Engineer: The target is a HIRAN domain-containing protein from Curtobacterium: MHDQALWFEEETTGQLVNVANGKLRSLGLWTGQLRGTEYLALIIKHADLSPGAALSLVREPDNEADPYAVCVHADAGPVGYVNKRMARPLAKELDAGVSLRAVSLGGRRWMAADPDVVAWLLGRRT

The starting antibody Fv, with heavy (HC) and light (LC) chains each numbered sequentially, is: VH: QVQLQESGPGLVKPSQTLSLTCSFSGFSIDTGRSGPGWIRQPSGKGLEWLAHILLDDQSRYNPSLKSRLTISKDTSKNQVSLKITSVTAADTAVYFCARILVAEGSFSDWGQGTLVTVSS VL: DIQMTQSTSSLSASVGDRVTITCRASQDISDELSWYQQKPGKAVKLLIYYADDLKSGVPSRFSGSGSGTDYTLTISSLQQEDFATYFCLQNYGGTYTFGQGTKLEIK

Computed backbone of the complex, before any changes:
Amino acid sequence: MHDQALWFEEETTGQLVNVANGKLRSLGLWTGQLRGTEYLALIIKHADLSPGAALSLVREPDNEADPYAVCVHADAGPVGYVNKRMARPLAKELDAGVSLRAVSLGGRRWMAADPDVVAWLLGRRT
Amino acid sequence: QVQLQESGPGLVKPSQTLSLTCSFSGFSIDTGRSGPGWIRQPSGKGLEWLAHILLDDQSRYNPSLKSRLTISKDTSKNQVSLKITSVTAADTAVYFCARILVAEGSFSDWGQGTLVTVSS
Amino acid sequence: DIQMTQSTSSLSASVGDRVTITCRASQDISDELSWYQQKPGKAVKLLIYYADDLKSGVPSRFSGSGSGTDYTLTISSLQQEDFATYFCLQNYGGTYTFGQGTKLEIK
Repeated sequence: MHDQALWFEEETTGQLVNVANGKLRSLGLWTGQLRGTEYLALIIKHADLSPGAALSLVREPDNEADPYAVCVHADAGPVGYVNKRMARPLAKELDAGVSLRAVSLGGRRWMAADPDVVAWLLGRRT
Repeated sequence: QVQLQESGPGLVKPSQTLSLTCSFSGFSIDTGRSGPGWIRQPSGKGLEWLAHILLDDQSRYNPSLKSRLTISKDTSKNQVSLKITSVTAADTAVYFCARILVAEGSFSDWGQGTLVTVSS
Repeated sequence: DIQMTQSTSSLSASVGDRVTITCRASQDISDELSWYQQKPGKAVKLLIYYADDLKSGVPSRFSGSGSGTDYTLTISSLQQEDFATYFCLQNYGGTYTFGQGTKLEIK
């Protein structure tokens, strides 16, 4: 718990804990908690969701719940969904071909940003 | 387009096993994005979740009823079944099947329900 | 087990009214709450999931709010077709518990 909170501050800037989510988005950073994880429990049990672990943002335009659905995959498979309000603008960016790199922040928390930003944040881990 | 249809015996005697089937149309229960479940409502009372099947085919049961419940699916028939053993009058209810869409994490679509009466 | 309480069992209102229905959890359920509409002879409908996400096809006069233990369903301008019973549901921690329901009746 403490290490995850500290990592989030250090990896995404010390501002993130003290800044509203809207400011994170203006810095080009997407973050949230995975939805639907209860139904994916076995996959999650076998997935690497440690801080910094690679994730993929997978568009599901044929998803019956929401044409803007964005599923998050780990190495073991699907581990959850982006919340509906964030999924719509994120899906539009992904459909437009914007390059984003996603990583776990531990537990159900995830982030995505420009690949160079993510590489820089991960390089600050020691 | 999406339809869920319950089928049950209508009347069951005490101590017997109640068997219910739900047939799905307009989608496949084997898609990896949804799971089936059962809810009941005794006359004049609230809704009670009974069971559902997770995406990994593990089953979850209401803890208060777990020893008497069995949920199973038959993907070739696009059906889910529920069995309740050792029924009593307390099991008289309307039984609903439903499906959970994983992205919504909730009972997204429901059948119309079927009444089961437990009586001598 | 997590208990869900809808303190009002019946509520009278007129077409055009703003209506709120409340639901309280016995513990923090981290927004894992949904709202359902039930009418006699009809399939139950999901309205709101994850506390405030509107299901596709549900009219925008329906909204959800709340966090932690206290959650609210709001109908901003009541229509004739909205007279029904409304249930909340929690799905925190792998079990499901419904509130006892709030019946919305014509005044």

Analyst: All structures and changes in binding here are predicted, not measured.

Engineer: Does HC L54I/LC N91S improve binding to the target?

Analyst: Yes, it is a predicted improvement and becomes the running best. HC Ile54, in CDR-H2, rests against target Tyr39 as leucine did, and LC position 91 has no lasting contact either way. Hydrogen bonds appear between the backbones of HC Leu55 and target Tyr39, and from LC Asp52 to the backbone of target Arg85. The loops may settle better, but neither edit can be credited alone.

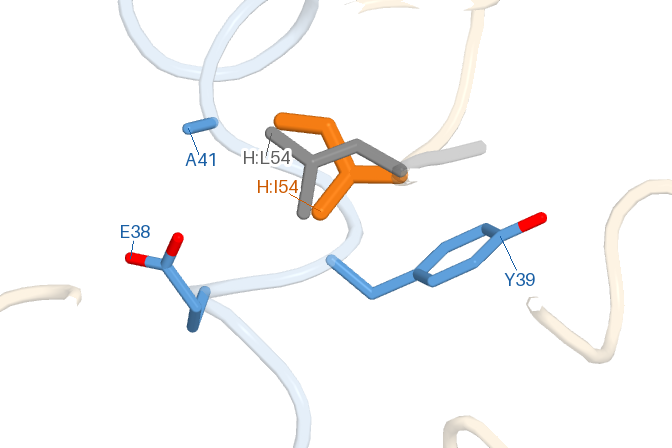
HC L54I is shown near target Glu38, Tyr39 and Ala41, with the old side chain gray, the new one orange and target residues blue. Only one of the repeated predictions is pictured each time, with dashes for its possible hydrogen bonds; the text counts only contacts that most of the models share.

Engineer: If HC I54L/A103P were the only difference from the running best, would binding remain the same?

Analyst: No, it is predicted to decrease. HC Leu54 reaches target Glu38 as well as Tyr39, and HC Pro103, in CDR-H3, adds target Ala69 to its Tyr81 contact. However, HC Val102 leaves target Leu40, and the bond to the Arg85 backbone disappears. Proline may constrain the loop awkwardly, or the reversion may cost something.

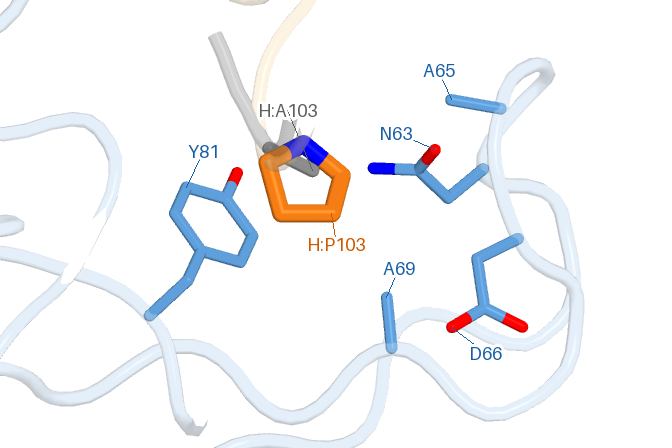
HC A103P is shown with target Asn63, Ala65, Asp66, Ala69 and Tyr81.

Engineer: Does HC G35T/L55F reduce how well the binder holds on?

Analyst: No, the modelled hold becomes firmer, and both edits carry forward. In CDR-H1, HC Gly35 only grazes target Tyr39, whereas threonine sits against it. HC Ile100 and LC Tyr96 also engage that tyrosine, the latter through a hydrogen bond. HC Phe55 has no consistent contact in this model, giving up leucine's hold on target Tyr39 and Ile43. A better enclosure of Tyr39 may outweigh that loss.

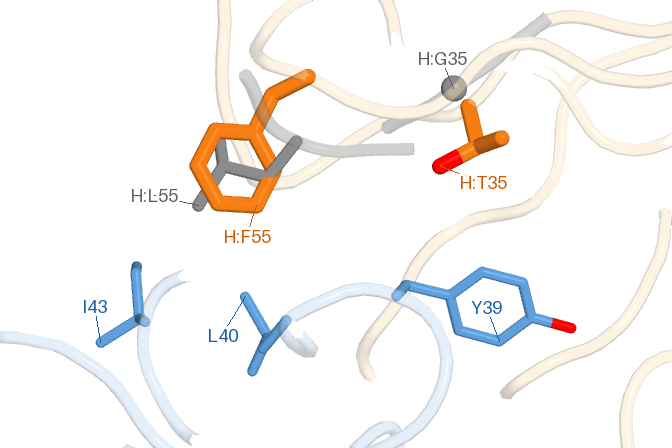
HC G35T/L55F is shown with target Tyr39, Leu40 and Ile43.

Engineer: Should LC Y49Q/L54E bind worse than the running best?

Analyst: Yes, it is expected to bind worse. Framework position LC 49 only brushes target Lys84 with either side chain. In CDR-L2, LC Glu54 loses the hydrogen bond that the Leu54 backbone makes to that lysine, and LC Asp53 stops resting on it. No salt bridge compensates, so a nearby opposite charge seems insufficient.

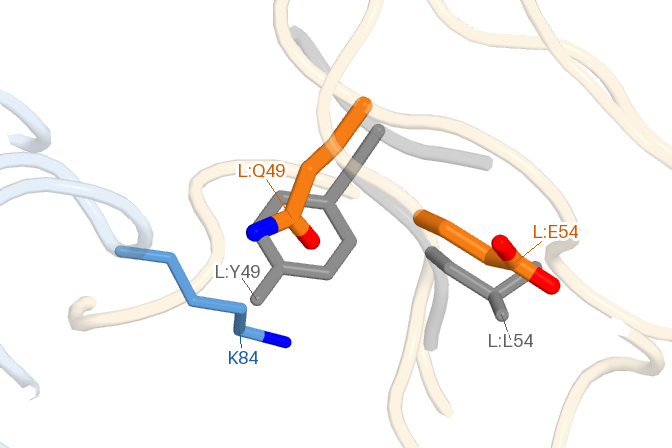
LC Y49Q/L54E is shown beside target Lys84.

Engineer: I need a binder at least as good as the running best. Does HC F27W/LC Y50W clear that bar?

Analyst: No, it falls far short in the predictions. LC Tyr50 lies against target Arg35 and hydrogen-bonds to the Gly36 backbone. Tryptophan keeps Arg35 and reaches target Asn83, but lacks the hydroxyl and loses the bond. HC Trp27 loses phenylalanine's faint contact with target Glu64, and its bulk might also disturb CDR-H1.

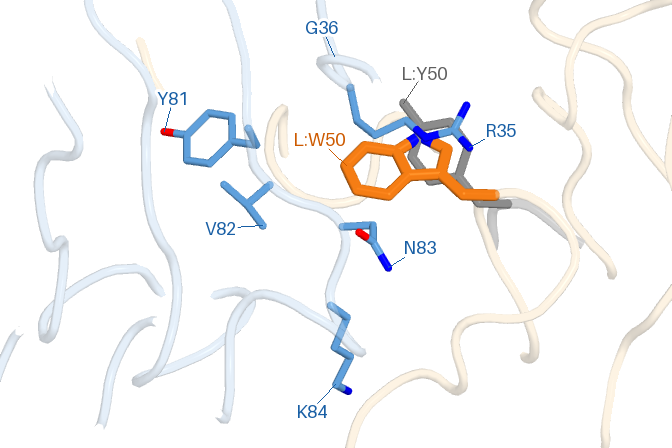
LC Y50W is shown with target Arg35, Gly36, Tyr81, Asn83 and Lys84.

Engineer: Is HC T35V/G105L an improvement?

Analyst: No, it is a large predicted regression. HC Val35 keeps threonine's contact with target Tyr39. HC Leu105 presses against target Glu38 and Tyr39 where glycine hardly reaches, while HC Val102 loses target Leu40. I suspect crowding or lost flexibility in CDR-H3, though threonine's missing hydroxyl could also matter.

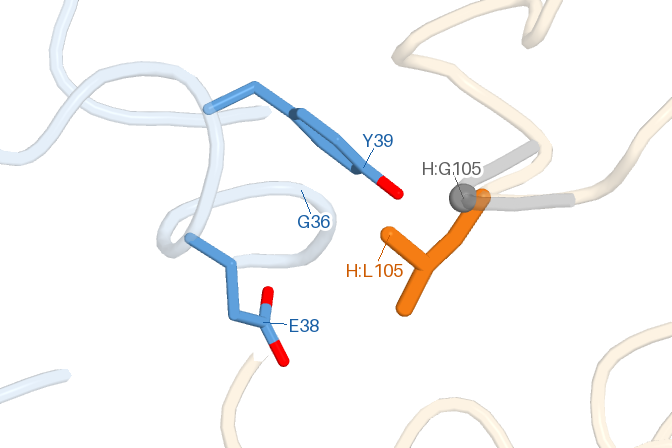
HC G105L is shown with target Gly36, Glu38 and Tyr39.

Engineer: With only HC F55Y/R60L changed, would binding stay the same?

Analyst: Yes, the computed binding is about the same, so the running best stays. HC Tyr55 gains contact with target Leu40 and Ile43, plus a backbone hydrogen bond to Tyr39, but HC Thr35 comes away from Tyr39. HC Leu60 drops arginine's marginal contact with target Ala41. The gains and losses may cancel.

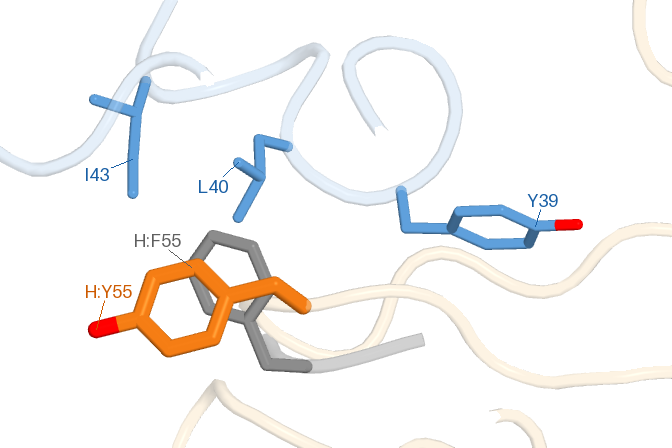
HC F55Y is shown with target Tyr39, Leu40 and Ile43.

Engineer: Does HC T35D/H52Q loosen the hold on the target?

Analyst: Yes, the predicted hold is greatly reduced. HC Asp35 scarcely meets target Tyr39, HC Gln52 loses histidine's light touch on it, and the hydrogen bond from LC Tyr96 vanishes. A carboxylate is costly to bury beside an aromatic ring, which may explain why the tyrosine's surroundings loosen.

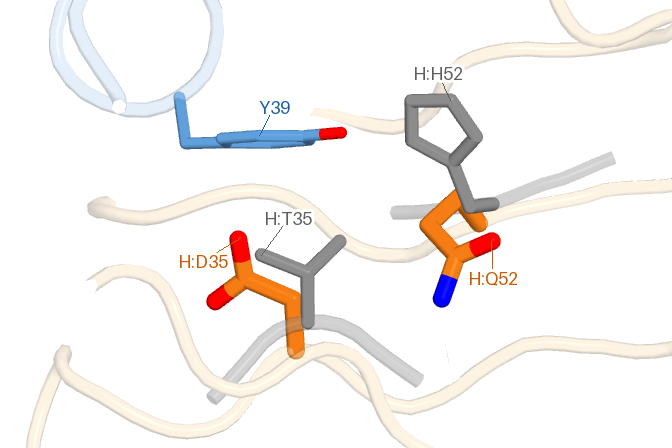
HC T35D/H52Q is shown around target Tyr39.

Engineer: Should HC V102Y/LC D52S bind less well than the running best?

Analyst: Yes, far less well, according to the prediction. HC Val102 nestles among target Gly36, Tyr39, Leu40 and Tyr81. Tyrosine loses Gly36 and may be too large for that space. LC Ser52 also gives up aspartate's salt bridge to target Arg85, so the cost could come from either edit.

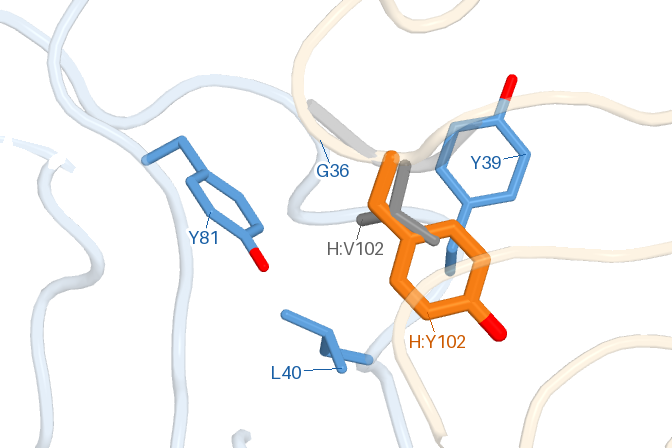
HC V102Y is shown with target Gly36, Tyr39, Leu40 and Tyr81.

Engineer: Is LC E32D/D52N at least as good as the running best?

Analyst: Yes, it roughly matches it in predicted binding, without replacing it. In CDR-L1, the shorter LC Asp32 loses the salt bridge to target Arg108, but also escapes the like charge of target Glu38. Neutral LC Asn52 loses the bridge to target Arg85, and LC Asp53 loses its bridge to Arg35. These pairs seem to add little overall, which points tentatively to HC V102Y as the previous variant's problem.

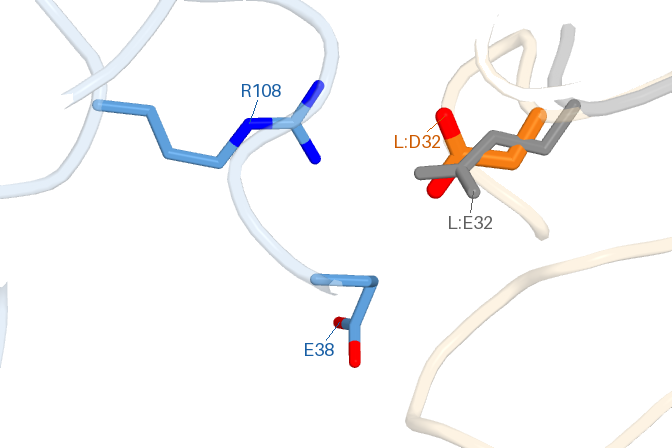
LC E32D is shown with target Glu38 and Arg108.

Engineer: Does HC G32S/Q58L represent an improvement?

Analyst: Yes, binding is predicted to improve, making this the new running best. HC Leu58 settles against target Leu42, which glutamine only skims. HC Ser32 keeps glycine's slight contact with target Leu40 and adds another with Pro78. The hydrophobic pairing of leucines is the likelier explanation, though neither edit is tested alone.

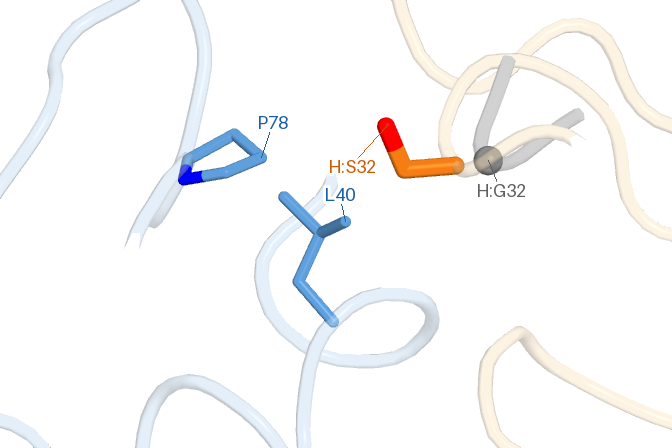
HC G32S is shown with target Leu40 and Pro78.

Engineer: If HC R60Y/LC E32K were the only difference, would binding be unchanged?

Analyst: Yes, it is expected to stay about the same, and the edits are not kept. LC Lys32 trades the bridge to target Arg108 for one to Glu38, removing the like-charge pairing. HC Tyr60 loses the hydrogen bond that arginine makes to the Glu38 backbone in the running best. With both target charges nearby, LC position 32 appears to accept either sign.

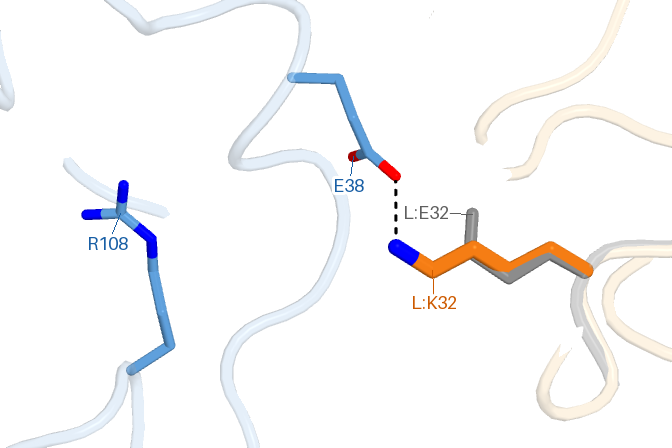
LC E32K is shown with target Glu38 and Arg108.

Engineer: Does HC V102I/LC S91I weaken the hold?

Analyst: Yes, the modelled hold is reduced. HC Ile102 touches the same target residues as valine, and LC Ile91 remains marginal, now near both target Glu38 and Tyr39. HC Asp56 loses target Leu42, while other contacts appear. The contacts don't clearly explain the decline, though extra bulk around Tyr39 is a possibility.

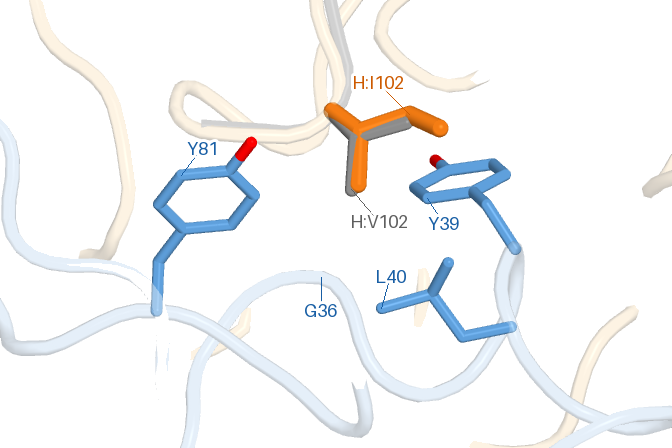
HC V102I is shown with target Gly36, Tyr39, Leu40 and Tyr81.

Engineer: Should HC F55L/LC Y49W bind worse than the running best?

Analyst: Yes, it is predicted to bind far worse. In the running best, HC Phe55 lies against target Ile43, which leucine only grazes. LC Trp49 shifts from target Lys84 toward Arg35, Ala65 and Asp66. The hydrogen bonds from LC Tyr50 to target Gly36 and from LC Leu54 to Lys84 both disappear, although CDR-H3 gains backbone bonds to Arg35. The bulky tryptophan may displace CDR-L2, but its effect is not isolated.

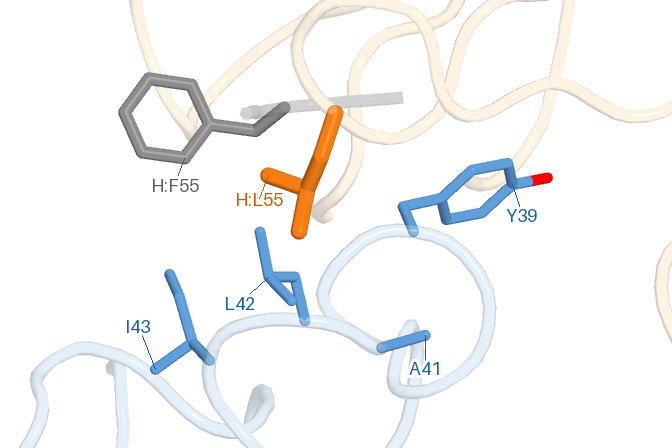
HC F55L is shown with target Tyr39, Ala41, Leu42 and Ile43.

Engineer: Which design is best overall?

Analyst: The one carrying HC G32S/G35T/L54I/L55F/Q58L and LC N91S. It is predicted to bind far better than the start, with a confidently modelled interface: VH: QVQLQESGPGLVKPSQTLSLTCSFSGFSIDTSRSTPGWIRQPSGKGLEWLAHIIFDDLSRYNPSLKSRLTISKDTSKNQVSLKITSVTAADTAVYFCARILVAEGSFSDWGQGTLVTVSS VL: DIQMTQSTSSLSASVGDRVTITCRASQDISDELSWYQQKPGKAVKLLIYYADDLKSGVPSRFSGSGSGTDYTLTISSLQQEDFATYFCLQSYGGTYTFGQGTKLEIK

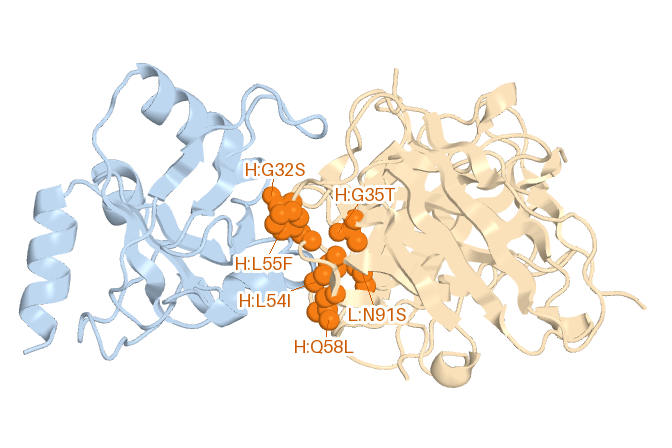
The final complex is shown with the target pale blue, the binder pale orange and side chains that differ from the start as orange spheres.

Engineer: What does this target want from a binder?

Analyst: The predictions favor enclosing target Tyr39 with compact, uncharged side chains, namely HC Thr35, Ile54, Ile100 and Val102, plus a hydrogen bond from LC Tyr96. Target Leu42 and Ile43 suit hydrophobic partners, with leucine at HC 58 and an aromatic ring at HC 55. The favored designs also keep the hydrogen bonds from LC Tyr50 to target Gly36 and from the LC Leu54 backbone to Lys84.

Salt bridges from LC 32, 52 and 53 look negotiable, while those from HC Arg33 to target Glu60 and Asp62, and from HC Arg99 to Glu64, remain untested. Because the edits come in pairs, the cautions are inferences: avoid a negative charge at HC 35, proline at HC 103, larger side chains at HC 102 and 105, and tryptophan at LC 49 or 50.